# Antibody Fv variants against the phage gp6-like head-tail connector protein

Target, the phage gp6-like head-tail connector protein: MSVTVERFKKAMNLDDVEEEDELIEGYLAAAEHSIKTAVGEDKLGNFYARKIVASLLDVAVIAVAGSYYTYRLSLSDAQAYPINLTSNAIIGQLRGLYDVFMEGEDE

Starting Fv, with heavy (H:) and light (L:) chains each numbered sequentially: VH: QVELVQSGAEVKKPGESLKISCKGSGYTFTRFLIGWVRQAPGKGLEWMGEIFPRLSFTEYSPSFQGQVTISADKSISTAYLQWSSLKASDTAMYYCARITSRSRRASYWGQGTLVTVSS VL: DIALTQPASVSGSPGQSITISCTGTSSNGRKLSYVSWYQQHPGKAPKLMIYEDSKRPSGVSNRFSGSKSGNTASLTISGLQAEDEADYYCSSTAEGSSDIVFGGGTKLTVL

Modelled complex:
């Protein structure tokens, strides 16, 4: 996984939040799993490691994990909509790439 | 019927530019990657990188990043390998190959383009 | 990154079986992905003989077989014939990378 806790903290402007590293690791793992479930399996490791795919995946992981982090203590979901729109758009792009790269081997 | 036909042999001097080509036929050009492989005289095969023509997406081996440019023109089903400034160490046979995305195999190869760079 | 190590040469007599090894080494014990094998006669382009560790393309003799155990792949050629004399290359990708890596090549001599 190329999204580190430090990279996430920088993206979310959470510079000195040290005691939450284990929590953030969990959110990053859950976000990655959720996105890959929506996009598709990569048992051979030939899709998600591609540079064009990895850059989109990283952005989506940060967006989804950011939503988990932002709403971890909230009883309200008033701000969830903009983050979901961003991640849904990127997931759509990832699914398009998945279809192109993973369904083109039909020899 | 799948065929990759490369441009002819080249003799160049150090510092000159060069663009060699690989034309694919007998298949839908944009559905597969085209990879480039170098083989110096008497040496083994070296992966240089590849292009996915549908996306114009290029990935380079670390050893060749910044040393060559890989491109394609979808309208004529042709991939290219080019140097802005050749070195004597670029003397080699260059192959293009059609690469499958999932299994990463090269089922079809061009005939090769011999590039000789000497002063 | 993964380096693929092959013996420099192998020899056998007509009718015998030989095996060419291809061992992946990395600093972190990373797993070797799918292995392909290529045959190259002098002055000719490589030809795909084995892909996905053990599959043969259409038109490749069943005398050629591939296997993989751990980080070592093997190409076995049974019933050696004079035309099998060539250079043989393995290829793979490292886990977490789409880059193709070739082994150094093995010269097969049929005596």
């Amino acid at each position: 996984m190329s999204v580190t806790v430090e990279r996430f903290k920088k993206a979310m402007n959470l510079d000195d939040v040290e005691e939450e590293d284990e929590l953030i690791e969990g959110y990053l793992a859950a976000a990655e799993h959720s996105i890959k479930t929506a996009v598709g399996e990569d048992k051979l490791g030939n899709f998600y490691a591609r540079k064009i795919v990895a850059s989109l995946l990283d952005v989506a992981v940060i967006a989804v994990a950011g939503s988990y982090y932002t709403y971890r203590l909230s009883l309200s979901d008033a701000q969830a909509y903009p983050i979901n729109l961003t991640s849904n758009a990127i997931i759509g792009q990832l699914r398009g790439l998945y279809d192109v790269f993973m369904e083109g081997e039909d020899e | 019927q799948v065929e990759l036909v490369q441009s002819g042999a080249e003799v160049k001097k150090p510092g000159e530019s060069l663009k060699i080509s690989c034309k694919g036929s007998g298949y839908t050009f944009t559905r597969f990657l085209i990879g480039w492989v170098r083989q110096a005289p008497g040496k083994g095969l070296e992966w240089m990188g590849e292009i996915f023509p549908r996306l114009s997406f290029t990935e380079y081996s670390p050893s060749f990043q910044g040393q060559v440019t890989i491109s394609a023109d979808k309208s004529i089903s042709t991939a290219y390998l080019q140097w802005s400034s050749l070195k004597a160490s670029d003397t080699a046979m260059y192959y293009c190959a059609r690469i499958t995305s999932r299994s990463r195999r090269a089922s079809y190869w061009g005939q090769g383009t011999l590039v000789t760079v000497s002063s | 990154d993964i380096a693929l190590t092959q013996p420099a040469s192998v020899s056998g007599s007509p009718g015998q079986s030989i095996t060419i090894s291809c061992t992946g080494t990395s600093s972190n014990g990373r797993k070797l992905s799918y292995v392909s094998w290529y045959q190259q006669h002098p002055g000719k382009a490589p030809k795909l003989m084995i892909y996905e560790d053990s599959k043969r393309p259409s038109g490749v003799s069943n005398r050629f077989s591939g296997s993989k155990s751990g980080n070592t792949a093997s190409l076995t050629i049974s019933g050696l014939q004079a035309e099998d004399e060539a250079d043989y290359y393995c290829s793979s990708t490292a886990e977490g990378s789409s880059d193709i890596v070739f082994g150094g090549g093995t010269k097969l001599t049929v005596l």

All structures and binding outcomes here are computed predictions, not measurements.

## Round 1: H:F57D

The predicted consequence of H:F57D is better binding than the starting design, making this the running best. In CDR-H2, the phenylalanine rests against target K51 and I52. Aspartate keeps the I52 contact and forms a salt bridge with target R50, although H:E59 loses its own bridge to that arginine. An acid probably suits this basic patch better than an aromatic ring does.

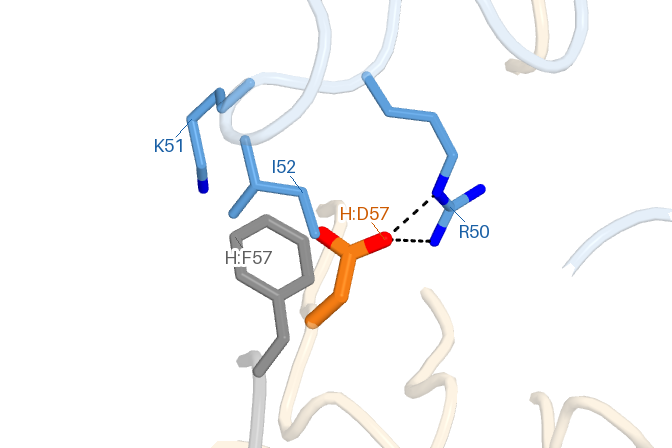
H:F57D beside target R50, K51 and I52, with the old side chain gray, the new one orange and target residues blue. These views use one predicted model apiece and draw its polar contacts as dashes; the text counts only contacts that most of the models share.

## Round 2: H:F52I + H:R98N

For H:F52I + H:R98N, the prediction is weaker binding than the running best, and neither edit is kept. Isoleucine at H:52 retains target F101 but trades V100 for R50. In CDR-H3, the shorter, neutral asparagine gives up the arginine's salt bridge with target D106. Either reduced hydrophobic coverage or the missing charge pair could be responsible.

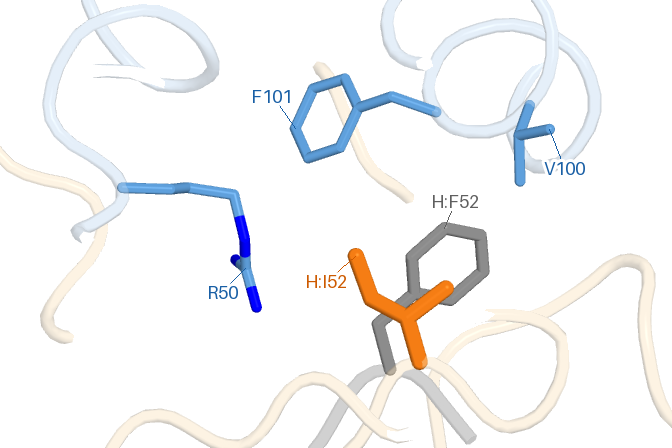
H:F52I with target R50, V100 and F101.

## Round 3: H:L33H + H:D57I

The binder bearing H:L33H + H:D57I is expected to stick to the target less well than the running best, which stands. Histidine in CDR-H1 keeps the leucine's contact with target F101 and also meets R50. Isoleucine at H:57 lies against F101, giving up I52 and the salt bridge to R50. This fits a preference for an acid at H:57, though the histidine may share the blame.

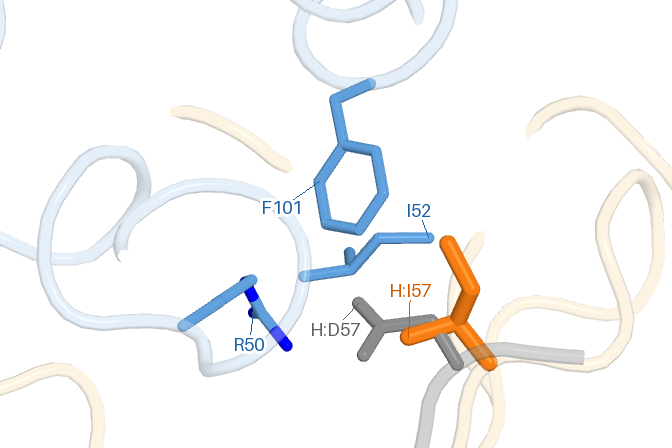
H:D57I with target R50, I52 and F101.

## Round 4: H:T100L + H:R102E

Against the running best, the H:T100L + H:R102E variant is predicted to bind more weakly and is dropped. Both edits lie in CDR-H3. The threonine sits against target E105, whereas leucine only grazes G104 and E105. Glutamate at H:102 preserves the contacts with target M102 and E105 but brings a negative charge near D42. Repulsion is a plausible cost, as is the accompanying loss of the bridge from H:R98 to target D106.

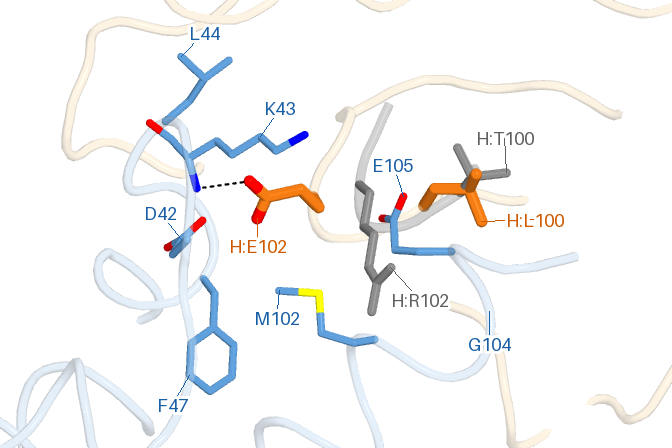
H:T100L + H:R102E among target residues including D42, M102, G104 and E105.

## Round 5: H:R31K + H:D57E

With H:R31K + H:D57E, the binder is modelled to grip the target better, and both edits carry forward. Lysine in CDR-H1 touches target E103 without the arginine's salt bridge. Glutamate at H:57 is one methylene longer than aspartate and keeps both the bridge to target R50 and the contact with I52. These contacts do not explain the gain, and neither edit can be credited alone.

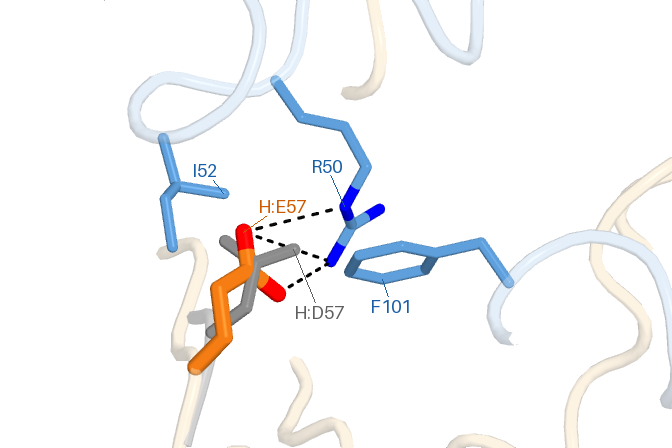
H:D57E with target R50, I52 and F101.

## Round 6: H:E59D

The computed effect of H:E59D is worse binding, so glutamate stays. This CDR-H2 residue lies along target R50 and K51 and hydrogen-bonds to the K51 backbone. Aspartate has the same charge but makes only marginal contact with R50. The position appears to need the reach of the longer side chain.

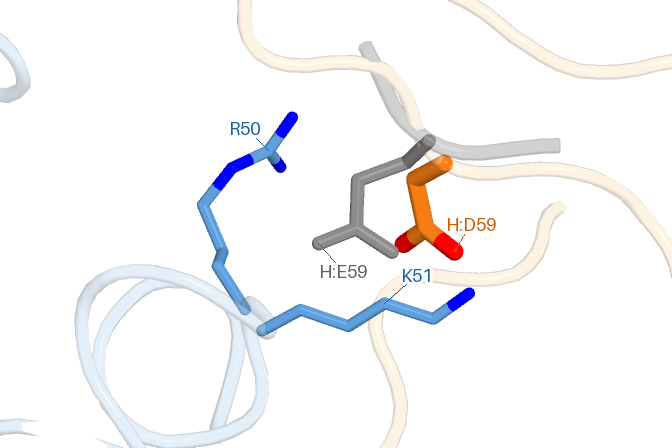
H:E59D with target R50 and K51.

## Round 7: H:F32A

For H:F32A, predicted binding weakens relative to the running best, and the edit is set aside. The CDR-H1 ring covers target G104 and E105, while alanine finds no lasting contact. H:R105 and H:S107 also lose their contacts with target D106. Glycine leaves the helix backbone exposed, and a broad ring probably covers that surface as a methyl group cannot.

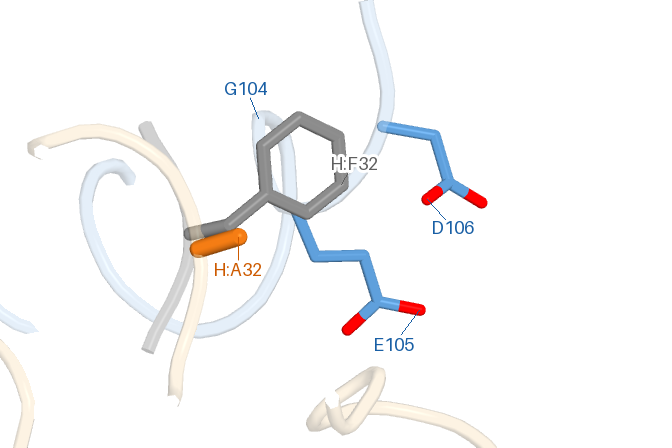
H:F32A with target G104, E105 and D106.

## Round 8: H:Y108H + L:G96F

The binder carrying H:Y108H + L:G96F is expected to stick about as well as the running best, which is retained. Histidine in CDR-H3 loses the tyrosine's faint contact with target D106. In CDR-L3, glycine skims target L44, G45 and A49, whereas phenylalanine rests on G45 and makes a backbone hydrogen bond with L44. Other CDR-H3 contacts with target E105 and D106 disappear, so gains and losses may cancel.

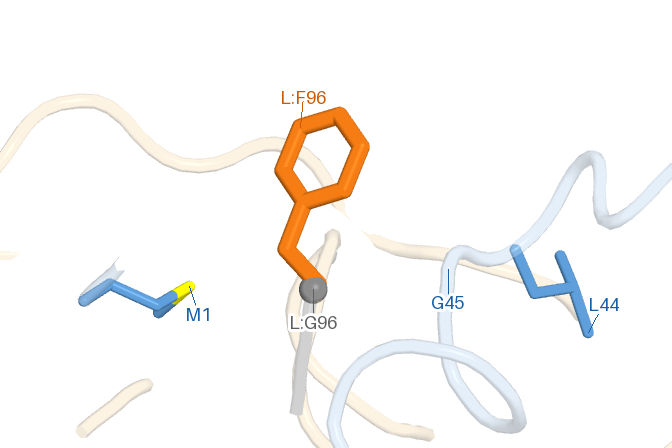
L:G96F with target M1, L44 and G45.

## Round 9: H:K31R + L:G96T

Compared with the running best, the H:K31R + L:G96T variant is predicted to bind about the same and is not adopted. Arginine restores the salt bridge with target E103 and adds a backbone hydrogen bond to G104. Threonine at L:96 only brushes target A49. The added polar contacts bring no evident benefit in this pairing, suggesting that H:31 accepts either basic residue.

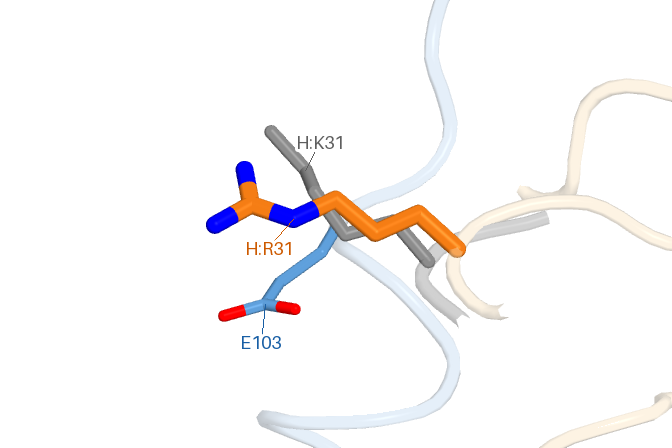
H:K31R with target E103.

## Round 10: L:S98T

With L:S98T, the modelled grip on the target improves, giving a new running best. Serine in CDR-L3 makes only glancing contact with target N46, A49 and R50. Threonine settles against A49 and R50, and H:E59 gains a salt bridge with target K51. The extra methyl group likely fills a small gap beside this target loop while preserving the hydroxyl.

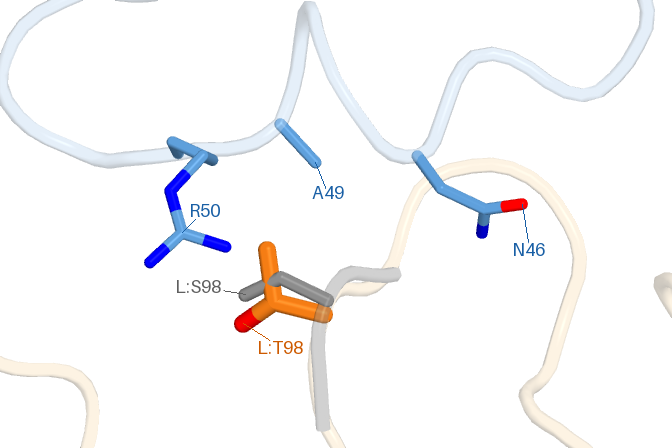
L:S98T with target N46, A49 and R50.

## Round 11: H:E57D + H:S101L

The predicted result of H:E57D + H:S101L is that binding holds, and the running best stays as it is. Aspartate keeps the glutamate's bridge to target R50 and its contacts with I52 and F101. In CDR-H3, leucine loses the serine's hydrogen bond to the target F101 backbone. It still touches F101 and M102, spreads onto N46, F47 and E105, and hydrogen-bonds through its backbone to N46 and E105. The wider footprint may simply offset the lost bond or the shorter acid.

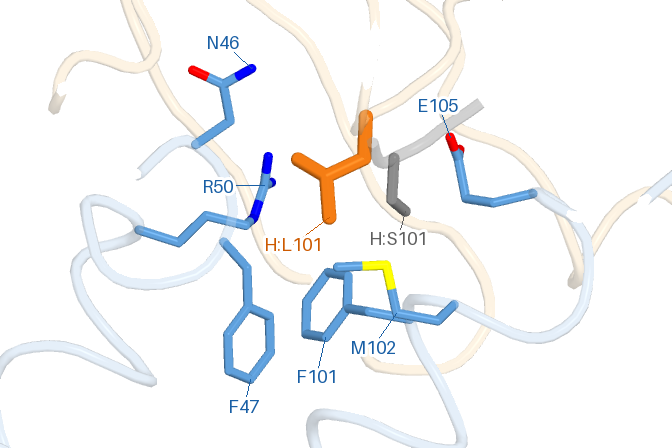
H:S101L with target N46, F47, R50, F101, M102 and E105.

## Round 12: H:E59F

For H:E59F, the prediction is far weaker binding than the running best, and the edit is rejected. Glutamate touches target R50 and holds K51 through both a salt bridge and a hydrogen bond to its backbone. The phenylalanine side chain can form neither bond and has no stable target contact, while L:T98 loses target A49. Together with H:E59D, this suggests that H:59 needs a carboxylate at glutamate's reach.

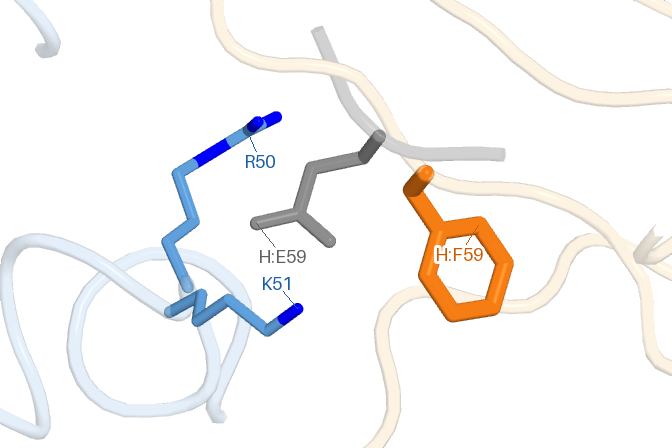
H:E59F with target R50 and K51.

## Round 13: L:S33G

The binder bearing L:S33G is expected to stick better than the running best and replaces it. This CDR-L1 position only grazes target L44, before and after the edit. The new contact arises elsewhere, between L:T93 and target N46. Glycine may let the light-chain loops settle differently, but its own contacts do not explain the improvement.

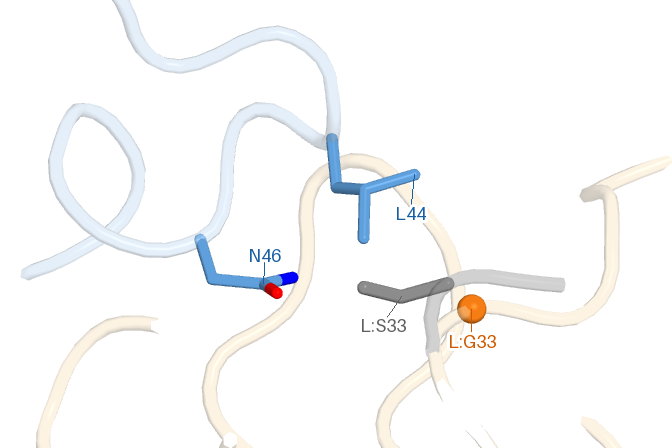
L:S33G with target L44 and N46.

## Round 14: H:F52M

Set beside the running best, the H:F52M variant is computed to bind about equally well, and phenylalanine stays. Methionine covers the same target residues, V100 and F101, and H:L55 and H:L33 gain contacts on that patch. A long, flexible hydrophobic side chain seems able to stand in for the ring.

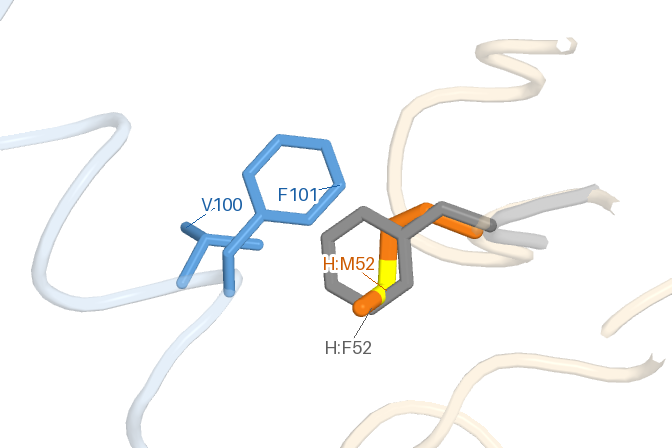
H:F52M with target V100 and F101.

## Round 15: H:F32I

With H:F32I, the binder is predicted to grip less well, so the edit is dropped. The ring here lies on target G104 and E107, whereas isoleucine only skims E105 and D106. H:K31 and H:R54 also lose contacts with target E103, and H:R54 leaves V100. Since alanine also does worse, the ring's size or flat shape probably matters beyond hydrophobicity alone.

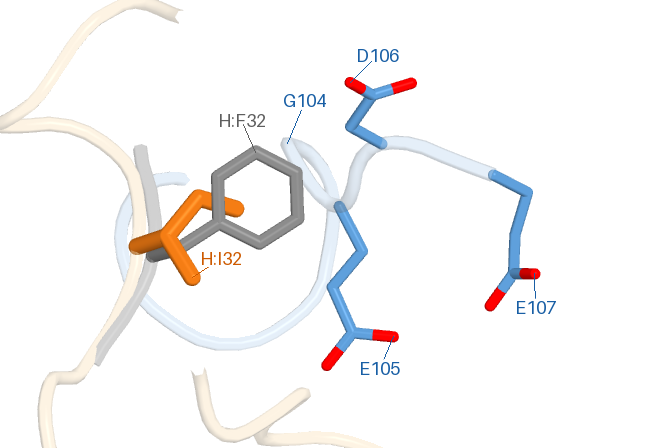
H:F32I with target G104, E105, D106 and E107.

## Round 16: H:E50W

The predicted consequence of H:E50W is far worse binding, and the running best stands. This CDR-H2 glutamate forms a salt bridge with target R50, while tryptophan makes no persistent target contact. H:F52 and H:L55 both lose target F101 as well. The bulky ring probably disturbs the neighboring hydrophobic contacts in addition to removing a charge pair.

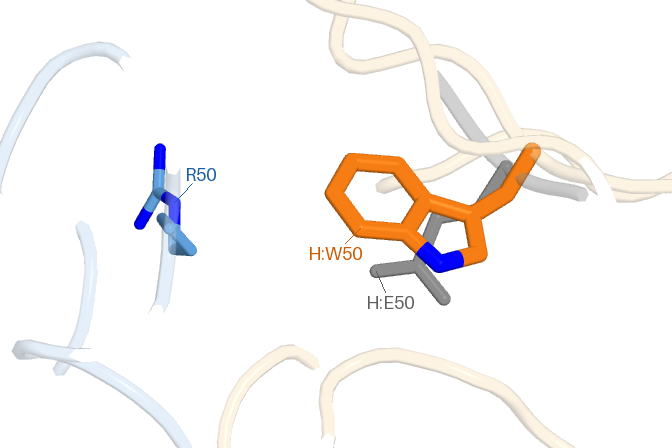
H:E50W with target R50.

## Overall best: H:R31K + H:F57E + L:S33G + L:S98T

The best design comes from round 13. It is predicted to bind far better than the start, and its interface is modelled with confidence.

Its sequence: VH: QVELVQSGAEVKKPGESLKISCKGSGYTFTKFLIGWVRQAPGKGLEWMGEIFPRLSETEYSPSFQGQVTISADKSISTAYLQWSSLKASDTAMYYCARITSRSRRASYWGQGTLVTVSS VL: DIALTQPASVSGSPGQSITISCTGTSSNGRKLGYVSWYQQHPGKAPKLMIYEDSKRPSGVSNRFSGSKSGNTASLTISGLQAEDEADYYCSSTAEGSTDIVFGGGTKLTVL

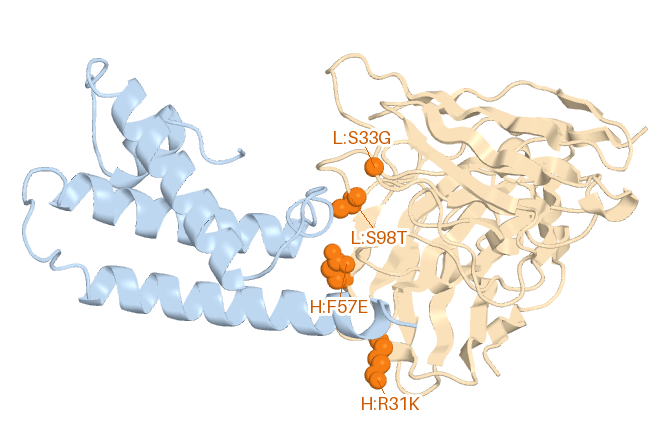
The whole final complex, with the target pale blue, the binder pale orange and side chains that differ from the start as orange spheres.

## What this target wants from a binder

The predictions favor acidic CDR-H2 residues around target R50 and K51. Glutamates at H:50 and H:59 appear central, since aromatic replacements cause the largest predicted losses and even aspartate falls short at H:59. At H:57, aspartate beats phenylalanine, and either acid seems to serve.

Along the target helix from V100 to E105, they favor phenylalanine or methionine at H:52 and phenylalanine at H:32. CDR-H3 hydrogen-bonds to this stretch, and its arginines H:R98 and H:R102 seem worth keeping near the target's acids, though each is replaced only alongside another edit. Beside the target loop from L44 to R50, the favored light-chain changes are small: threonine at L:98 and glycine at L:33.

The predictions argue against aromatic rings in place of the CDR-H2 acids, a shorter side chain at H:59, and alanine or isoleucine at H:32. More tentatively, they also disfavor a negative charge near target D42.